# Changes to a minibinder against an anti-sigma factor antagonist

The target was an anti-sigma factor antagonist from Tissierellia, possibly a single domain of it.

Target sequence: MDVIKKDGIFYLSGEFDIFHAGNVESKIMEDYDKKSDLILDFSGVTFMDSTGLGILISMLKELEEDGNTILVKNATKRIKKVFEITELDKVFGIND

Starting binder sequence: SRIDLFLYYFKKFKKAKKKLKKKIKKEENKEKKKWLKRFVKKLKDIAEAMVKKFLKNVDKVDDEDYKLYIAAMIVLASVLKKMLN

A model of the two together, with the target as the first chain:
Amino acid sequence: MDVIKKDGIFYLSGEFDIFHAGNVESKIMEDYDKKSDLILDFSGVTFMDSTGLGILISMLKELEEDGNTILVKNATKRIKKVFEITELDKVFGIND
Amino acid sequence: SRIDLFLYYFKKFKKAKKKLKKKIKKEENKEKKKWLKRFVKKLKDIAEAMVKKFLKNVDKVDDEDYKLYIAAMIVLASVLKKMLN
């Protein structure tokens, strides 16, 4: 799974699962500007499972300690369903 | 049954939450204590909303969605358990 930061937005691409999610959290947190909310662009994310959800919640815990949150943008219908079924859509601003 | 297994993991989440709330009461830093309470409440609200949604739709939930409900509840409990350490 690839992570590219551009203009303060982290673009994720690939499968967000146990096999591919490797160092995603560390890659994001190394470059994250702690002054604002973490914005993740999911337009390139093709699949996500509970491993992906766990990573997002782990990062959310770290961000909320500093008074920030995580916003997920441009998720596909398939990925939006994962957030909606698990009641995480409002937490990550899926439909905003 | 599917209902029993899902509620079993919700029970595990509640047990982890109860233990973590006891640890939070001992936290001396007021600001850390405040954000810990807010985060635990956020996870509690998510877990309870999942339970309500699952029970409302139990007859319509396919195998894929059921597995996702289970895995998400396990993840929420795991996050709380990690915060105990």
């Amino acid at each position: 799974m690839d992570v590219i930061k551009k203009d303060g937005i982290f673009y994720l691409s690939g499968e967000f699962d146990i096999f591919h999610a490797g160092n995603v959290e560390s890659k994001i947190m190394e470059d994250y500007d702690k002054k604002s909310d973490l914005i993740l662009d999911f337009s390139g994310v093709t699949f996500m499972d509970s491993t992906g959800l766990g990573i997002l919640i782990s990062m959310l815990k770290e961000l909320e300690e500093d008074g920030n949150t995580i916003l997920v943008k441009n998720a596909t219908k398939r990925i939006k369903k994962v957030f909606e079924i698990t009641e995480l859509d409002k937490v990550f601003g899926i439909n905003d | 049954s599917r209902i029993d297994l899902f509620l079993y993991y919700f029970k595990k989440f509640k047990k982890a939450k109860k233990k973590l709330k006891k640890k939070i009461k001992k936290e001396e830093n007021k600001e850390k204590k405040k954000w810990l309470k807010r985060f635990v409440k956020k996870l509690k609200d998510i877990a309870e909303a999942m339970v309500k949604k699952f029970l409302k739709n139990v007859d319509k939930v396919d195998d894929e969605d059921y597995k996702l409900y289970i895995a998400a509840m396990i993840v929420l409990a795991s996050v709380l358990k990690k915060m105990l350490n």

Every structure and binding outcome described here was predicted by computation rather than measured.

## Trial 1: K30P and D65E

With K30P and D65E, predicted binding was stronger, and this variant became the parent. In binder helix 3, E65 preserved the aspartate's salt bridge to target K81 and its packing against target I85, while position 30 stayed outside the interface. Glutamate's longer reach may have helped, but the contacts did not explain the gain.

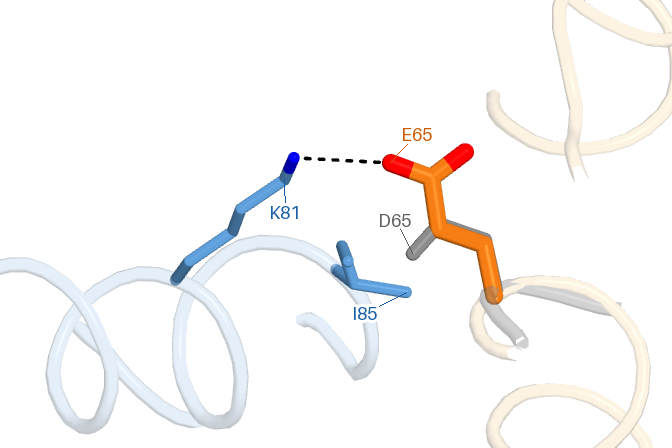
D65E near target K81 and I85, with the old side chain gray, the new one orange and target residues blue. Dashes in these pictures mark polar contacts in a single prediction; some don't hold up in repeat predictions, and the text doesn't count them.

## Trial 2: K21E, V51E and L68I

K21E, V51E and L68I left predicted affinity essentially unchanged and were not kept. Neither new glutamate made lasting contact with the target. In helix 3, I68 still lay against target V82 and I85 but lost leucine's contact with T86, suggesting some latitude in hydrophobic shape here.

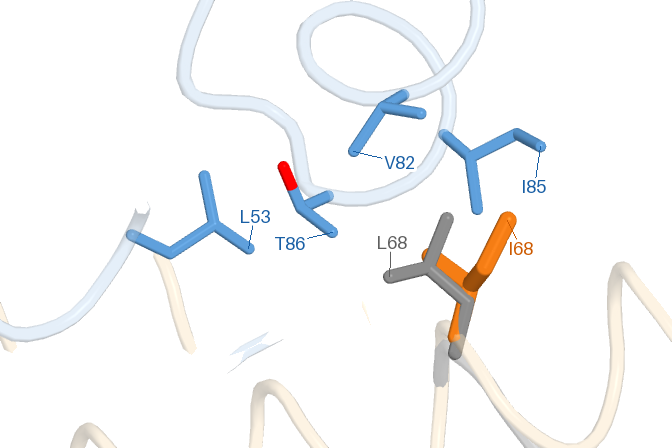
L68I beside target L53, V82, I85 and T86.

## Trial 3: L43M, M50K and K53Y

The modelled interaction became far weaker with L43M, M50K and K53Y, and no reliable complex emerged. In the parent's helix 2, L43 had grazed target I57, M50 had rested on target T86, and K53 had formed a salt bridge with target E87 and a hydrogen bond to the E84 backbone. Burying a charge at 50 or removing one at 53 could each have been costly.

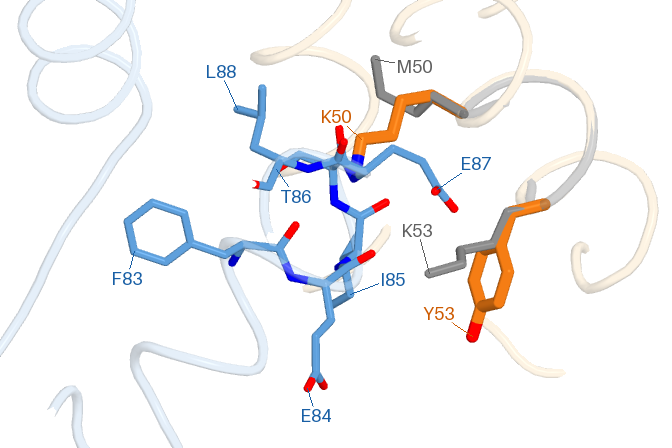
M50K and K53Y, overlaid on the parent's pose, near target E84, T86 and E87.

## Trial 4: K53G and M83F

The variant carrying K53G and M83F was predicted to bind much worse, and its placement was uncertain. Glycine removed the side chain that had engaged target E84 and E87, and may have loosened helix 2. A rigid phenylalanine might also have fitted poorly where flexible M83 had met target K61.

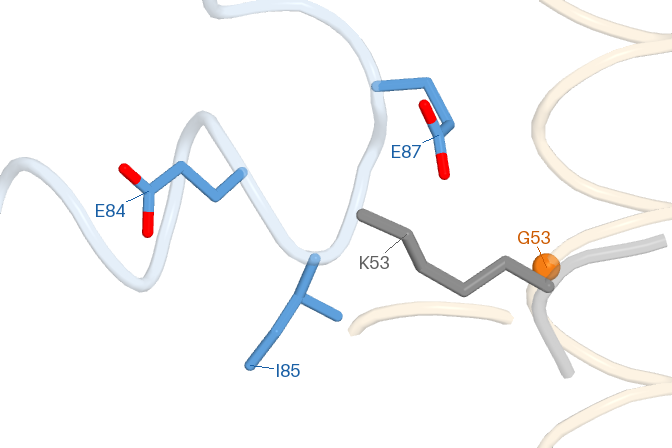
K53G with target E84, I85 and E87.

## Trial 5: W35R, K53V and E65Y

W35R, K53V and E65Y were predicted to diminish binding sharply, leaving no dependable pose. Binder W35, in helix 2, had covered target K61 and E65, and arginine there might have been repelled by the lysine. The other changes removed the charges that had paired with target E87 and K81, so no single cause could be identified.

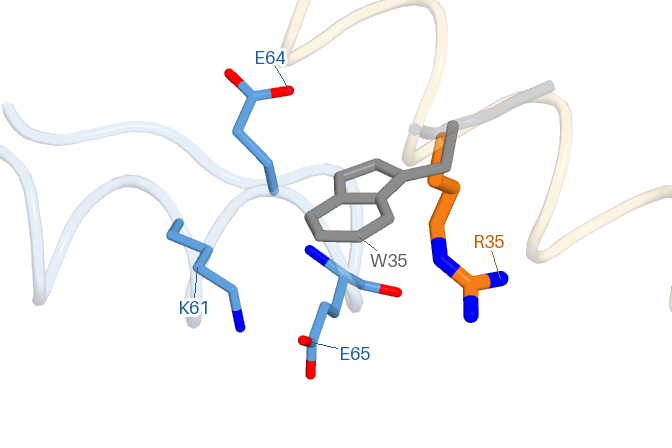
W35R beside target K61, E64 and E65.

## Trial 6: A49W and E65D

Predicted affinity was much lower with A49W and E65D, and the binder could not be placed reliably. Aspartate at 65 had already paired with target K81 in the starting design, making tryptophan the likelier cause. Binder A49, in helix 2, had sat against target E87, probably with too little room for a large ring system.

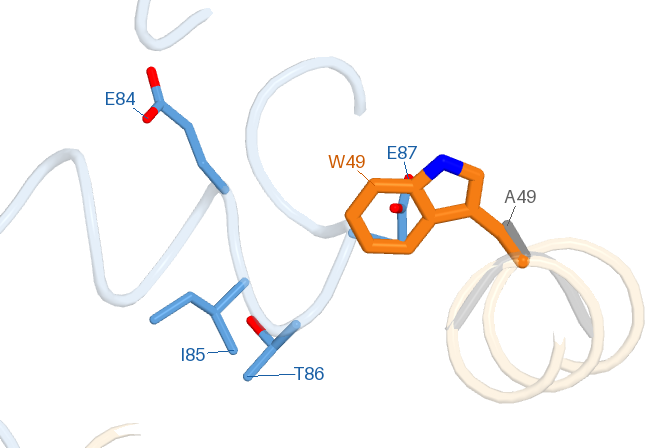
A49W, superimposed on the parent's pose, near target E84 to E87.

## Trial 7: A49I and K53R

A49I and K53R made predicted binding far weaker. I49 still touched target E87, and R53 kept the salt bridge and backbone hydrogen bond, although it no longer packed against E87. Binder E65 gained packing with target K81. These small shifts hardly explained the loss, though the bulkier pair may have crowded the target loop carrying E87.

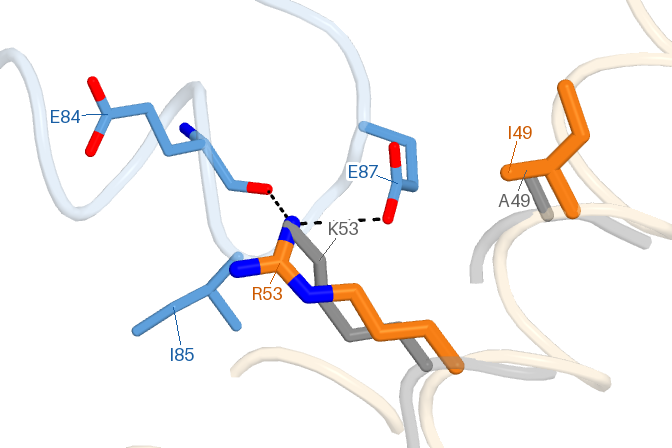
K53R and A49I with target E84, I85 and E87.

## Trial 8: F39L and I46T

Together, F39L and I46T greatly weakened the modelled interaction, and no convincing complex remained. In helix 2, F39 had lain against target L60 and K61, and I46 against target L88 and V91. The smaller leucine and polar threonine probably covered these nonpolar surfaces less well.

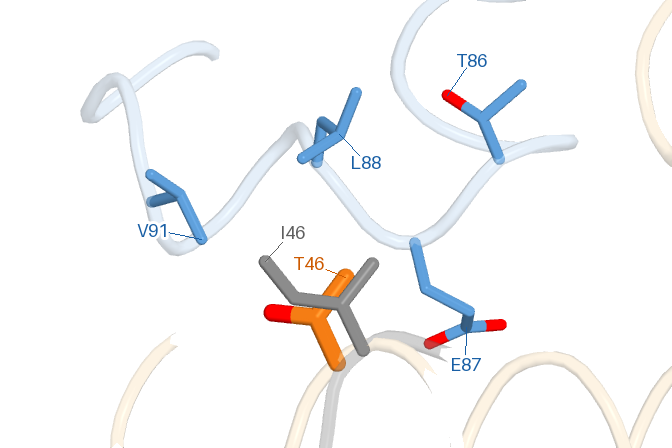
I46T near target T86, E87, L88 and V91.

## Trial 9: V40A, A72G and V75A

V40A, A72G and V75A were predicted to boost binding, and all were carried into the new parent. Binder position 40 remained outside the interface. G72 only brushed target L53 and T86, whereas alanine had packed against T86, but A75 added target L53 to valine's contact with S50.

Binder A71 now reached target S50, and binder E65 and L68 packed against target K81, while packing was lost between binder K42 and target E64 and between binder L68 and target T86. Smaller side chains may have let helix 3 settle closer, although no change was tested alone.

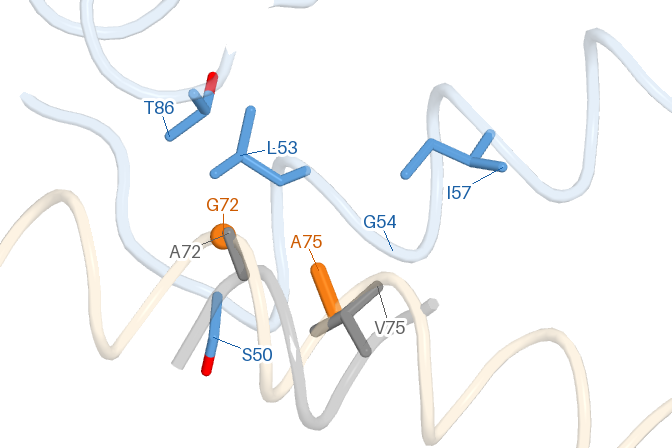
V75A and A72G facing target S50, L53, G54, I57 and T86.

## Trial 10: L68I and K81L

Predicted binding was about the same with L68I and K81L, so the parent was retained. I68 kept target V82 and I85 but lost target K81, again suggesting that either hydrophobic isomer served. The binder's own position 81 made no persistent contact before or after.

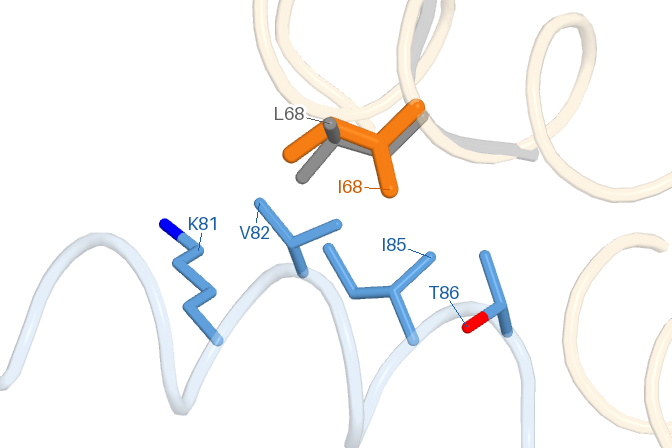
L68I with target K81, V82, I85 and T86.

## Trial 11: G72S and L76M

With G72S and L76M, the binder was predicted to bind far worse. S72 pressed against target T86, which glycine had only skimmed, and M76, like leucine, scarcely reached target I57. Packing shifted toward target K61 and E64 and away from K81 and E87. Even serine may have been enough to displace helix 3.

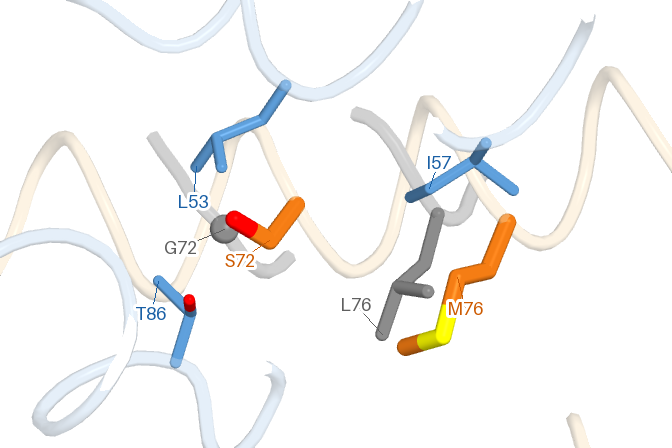
G72S and L76M near target L53, I57 and T86.

## Trial 12: I46V and Y69M

I46V and Y69M lowered predicted affinity. The shorter V46 retained target E87 and L88 but no longer reached V91, while M69 took over tyrosine's contact with target I85. Binder L43 gained target I57, but binder E65 lost its salt bridge to target K81, and packing by binder K53 and L68 thinned. Either change could have contributed.

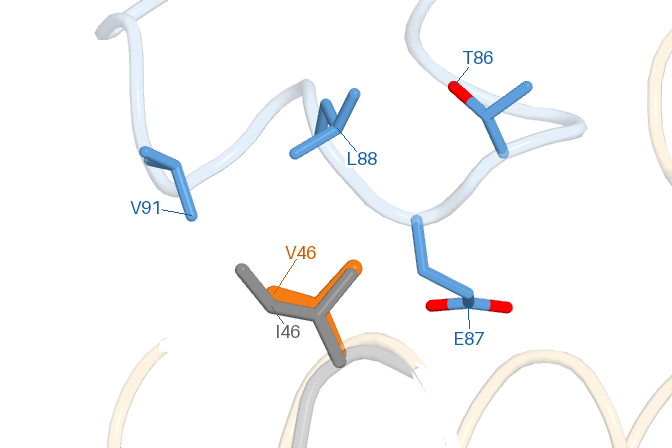
I46V beside target T86, E87, L88 and V91.

## Trial 13: E65Q, A71Q and G72L

E65Q, A71Q and G72L gave much weaker predicted binding. Q71 added a hydrogen bond to target S50, and L72 packed against target L53, T86 and L88. However, neutral Q65 lost the salt bridge to target K81, and binder L68 lost target K81 and I85. The added bulk may have levered helix 3 out of position despite creating contacts.

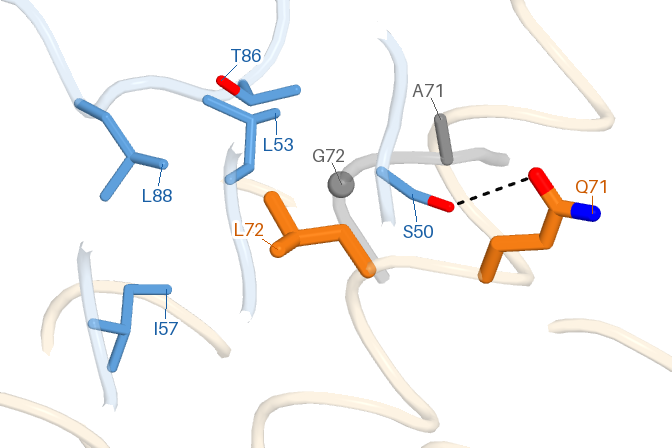
G72L and A71Q with target S50, L53, T86 and L88.

## Trial 14: F39Y and L43A

Predicted affinity fell steeply with F39Y and L43A, and the pose became unreliable. Binder F39 had packed against target L60, K61 and E64, where tyrosine's hydroxyl may have been hard to accommodate. L43 had made only glancing contact with target I57, but shortening it might have undermined the binder's own core.

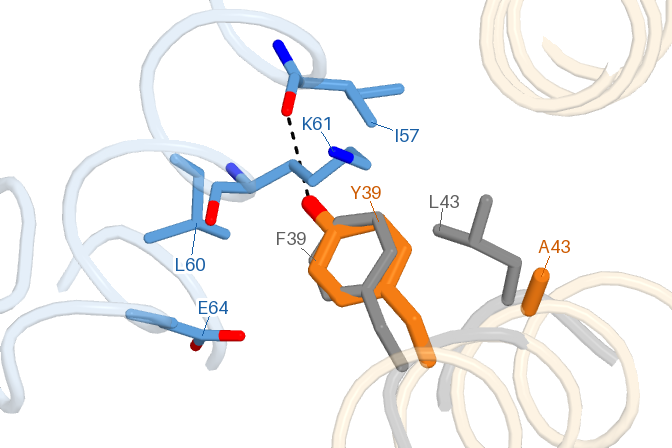
F39Y and L43A near target I57, L60, K61 and E64.

## Trial 15: K53L and L76M

K53L and L76M were predicted to diminish binding. L53 of the binder barely met target I85 and E87, forfeiting lysine's salt bridge and backbone hydrogen bond, which plausibly explained the decline. M76 remained marginal at target I57. Since trial 11 shared L76M and fared worse still, G72S probably contributed to that earlier loss.

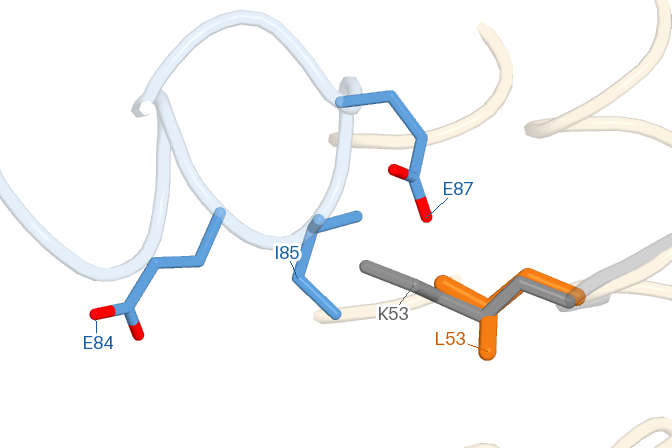
K53L with target E84, I85 and E87.

## Trial 16: F39E, A49Y and A71L

The modelled interaction was far weaker with F39E, A49Y and A71L, and no trustworthy pose was found. Glutamate put a negative charge where phenylalanine had met target L60, K61 and E64. Tyrosine and leucine probably crowded target E87 and S50, respectively, where alanines had fitted.

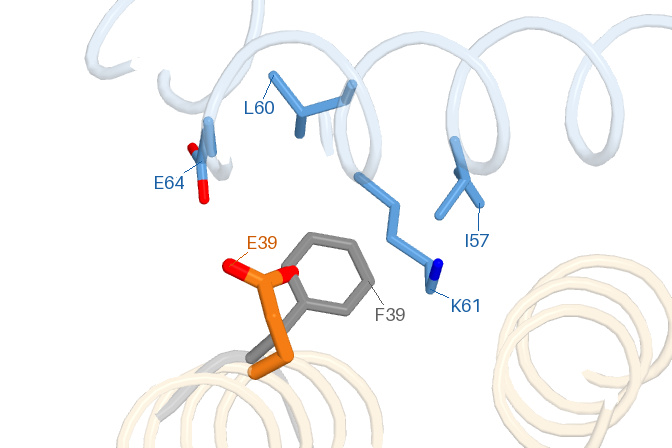
F39E, laid onto the parent's pose, near target I57, L60, K61 and E64.

## The final design and the target's preferences

The best design came from trial 9 and carried K30P, V40A, D65E, A72G and V75A. It was predicted to bind far better than the starting design, with a confidently modelled interface.

Final binder sequence: SRIDLFLYYFKKFKKAKKKLKKKIKKEENPEKKKWLKRFAKKLKDIAEAMVKKFLKNVDKVDDEEYKLYIAGMIALASVLKKMLN

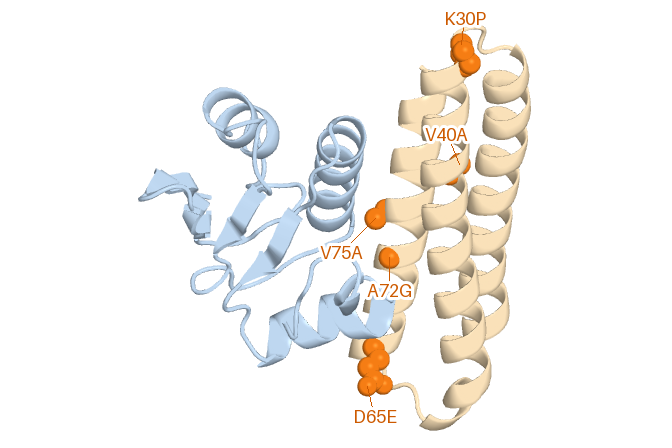
The final complex, with the target pale blue, the binder pale orange and side chains that differ from the start as orange spheres.

Because changes were always combined, preferences at individual positions remain inferences. On binder helix 2, the predictions favored large nonpolar side chains: W35 over target K61, E64 and E65, F39 against target L60, M50 on target T86, and I46 reaching target L88 and V91. They also favored a small A49 beside target E87 and a lysine at 53 to engage both E87 and the E84 backbone. Binder K42 supplied a salt bridge to target E64 but was never varied.

On helix 3, the predictions favored an acidic residue at 65 facing target K81, leucine or isoleucine at 68 against target V82 and I85, and retention of Y69 on I85. Small residues at 71, 72 and 75 suited the surface around target S50, L53 and T86, while binder V79 and M83 continued the packing along target G54, I57 and K61. The predictions argued against enlarging binder positions 49, 71 or 72, replacing K53 or neutralizing position 65, and shrinking or adding polarity to F39 and I46.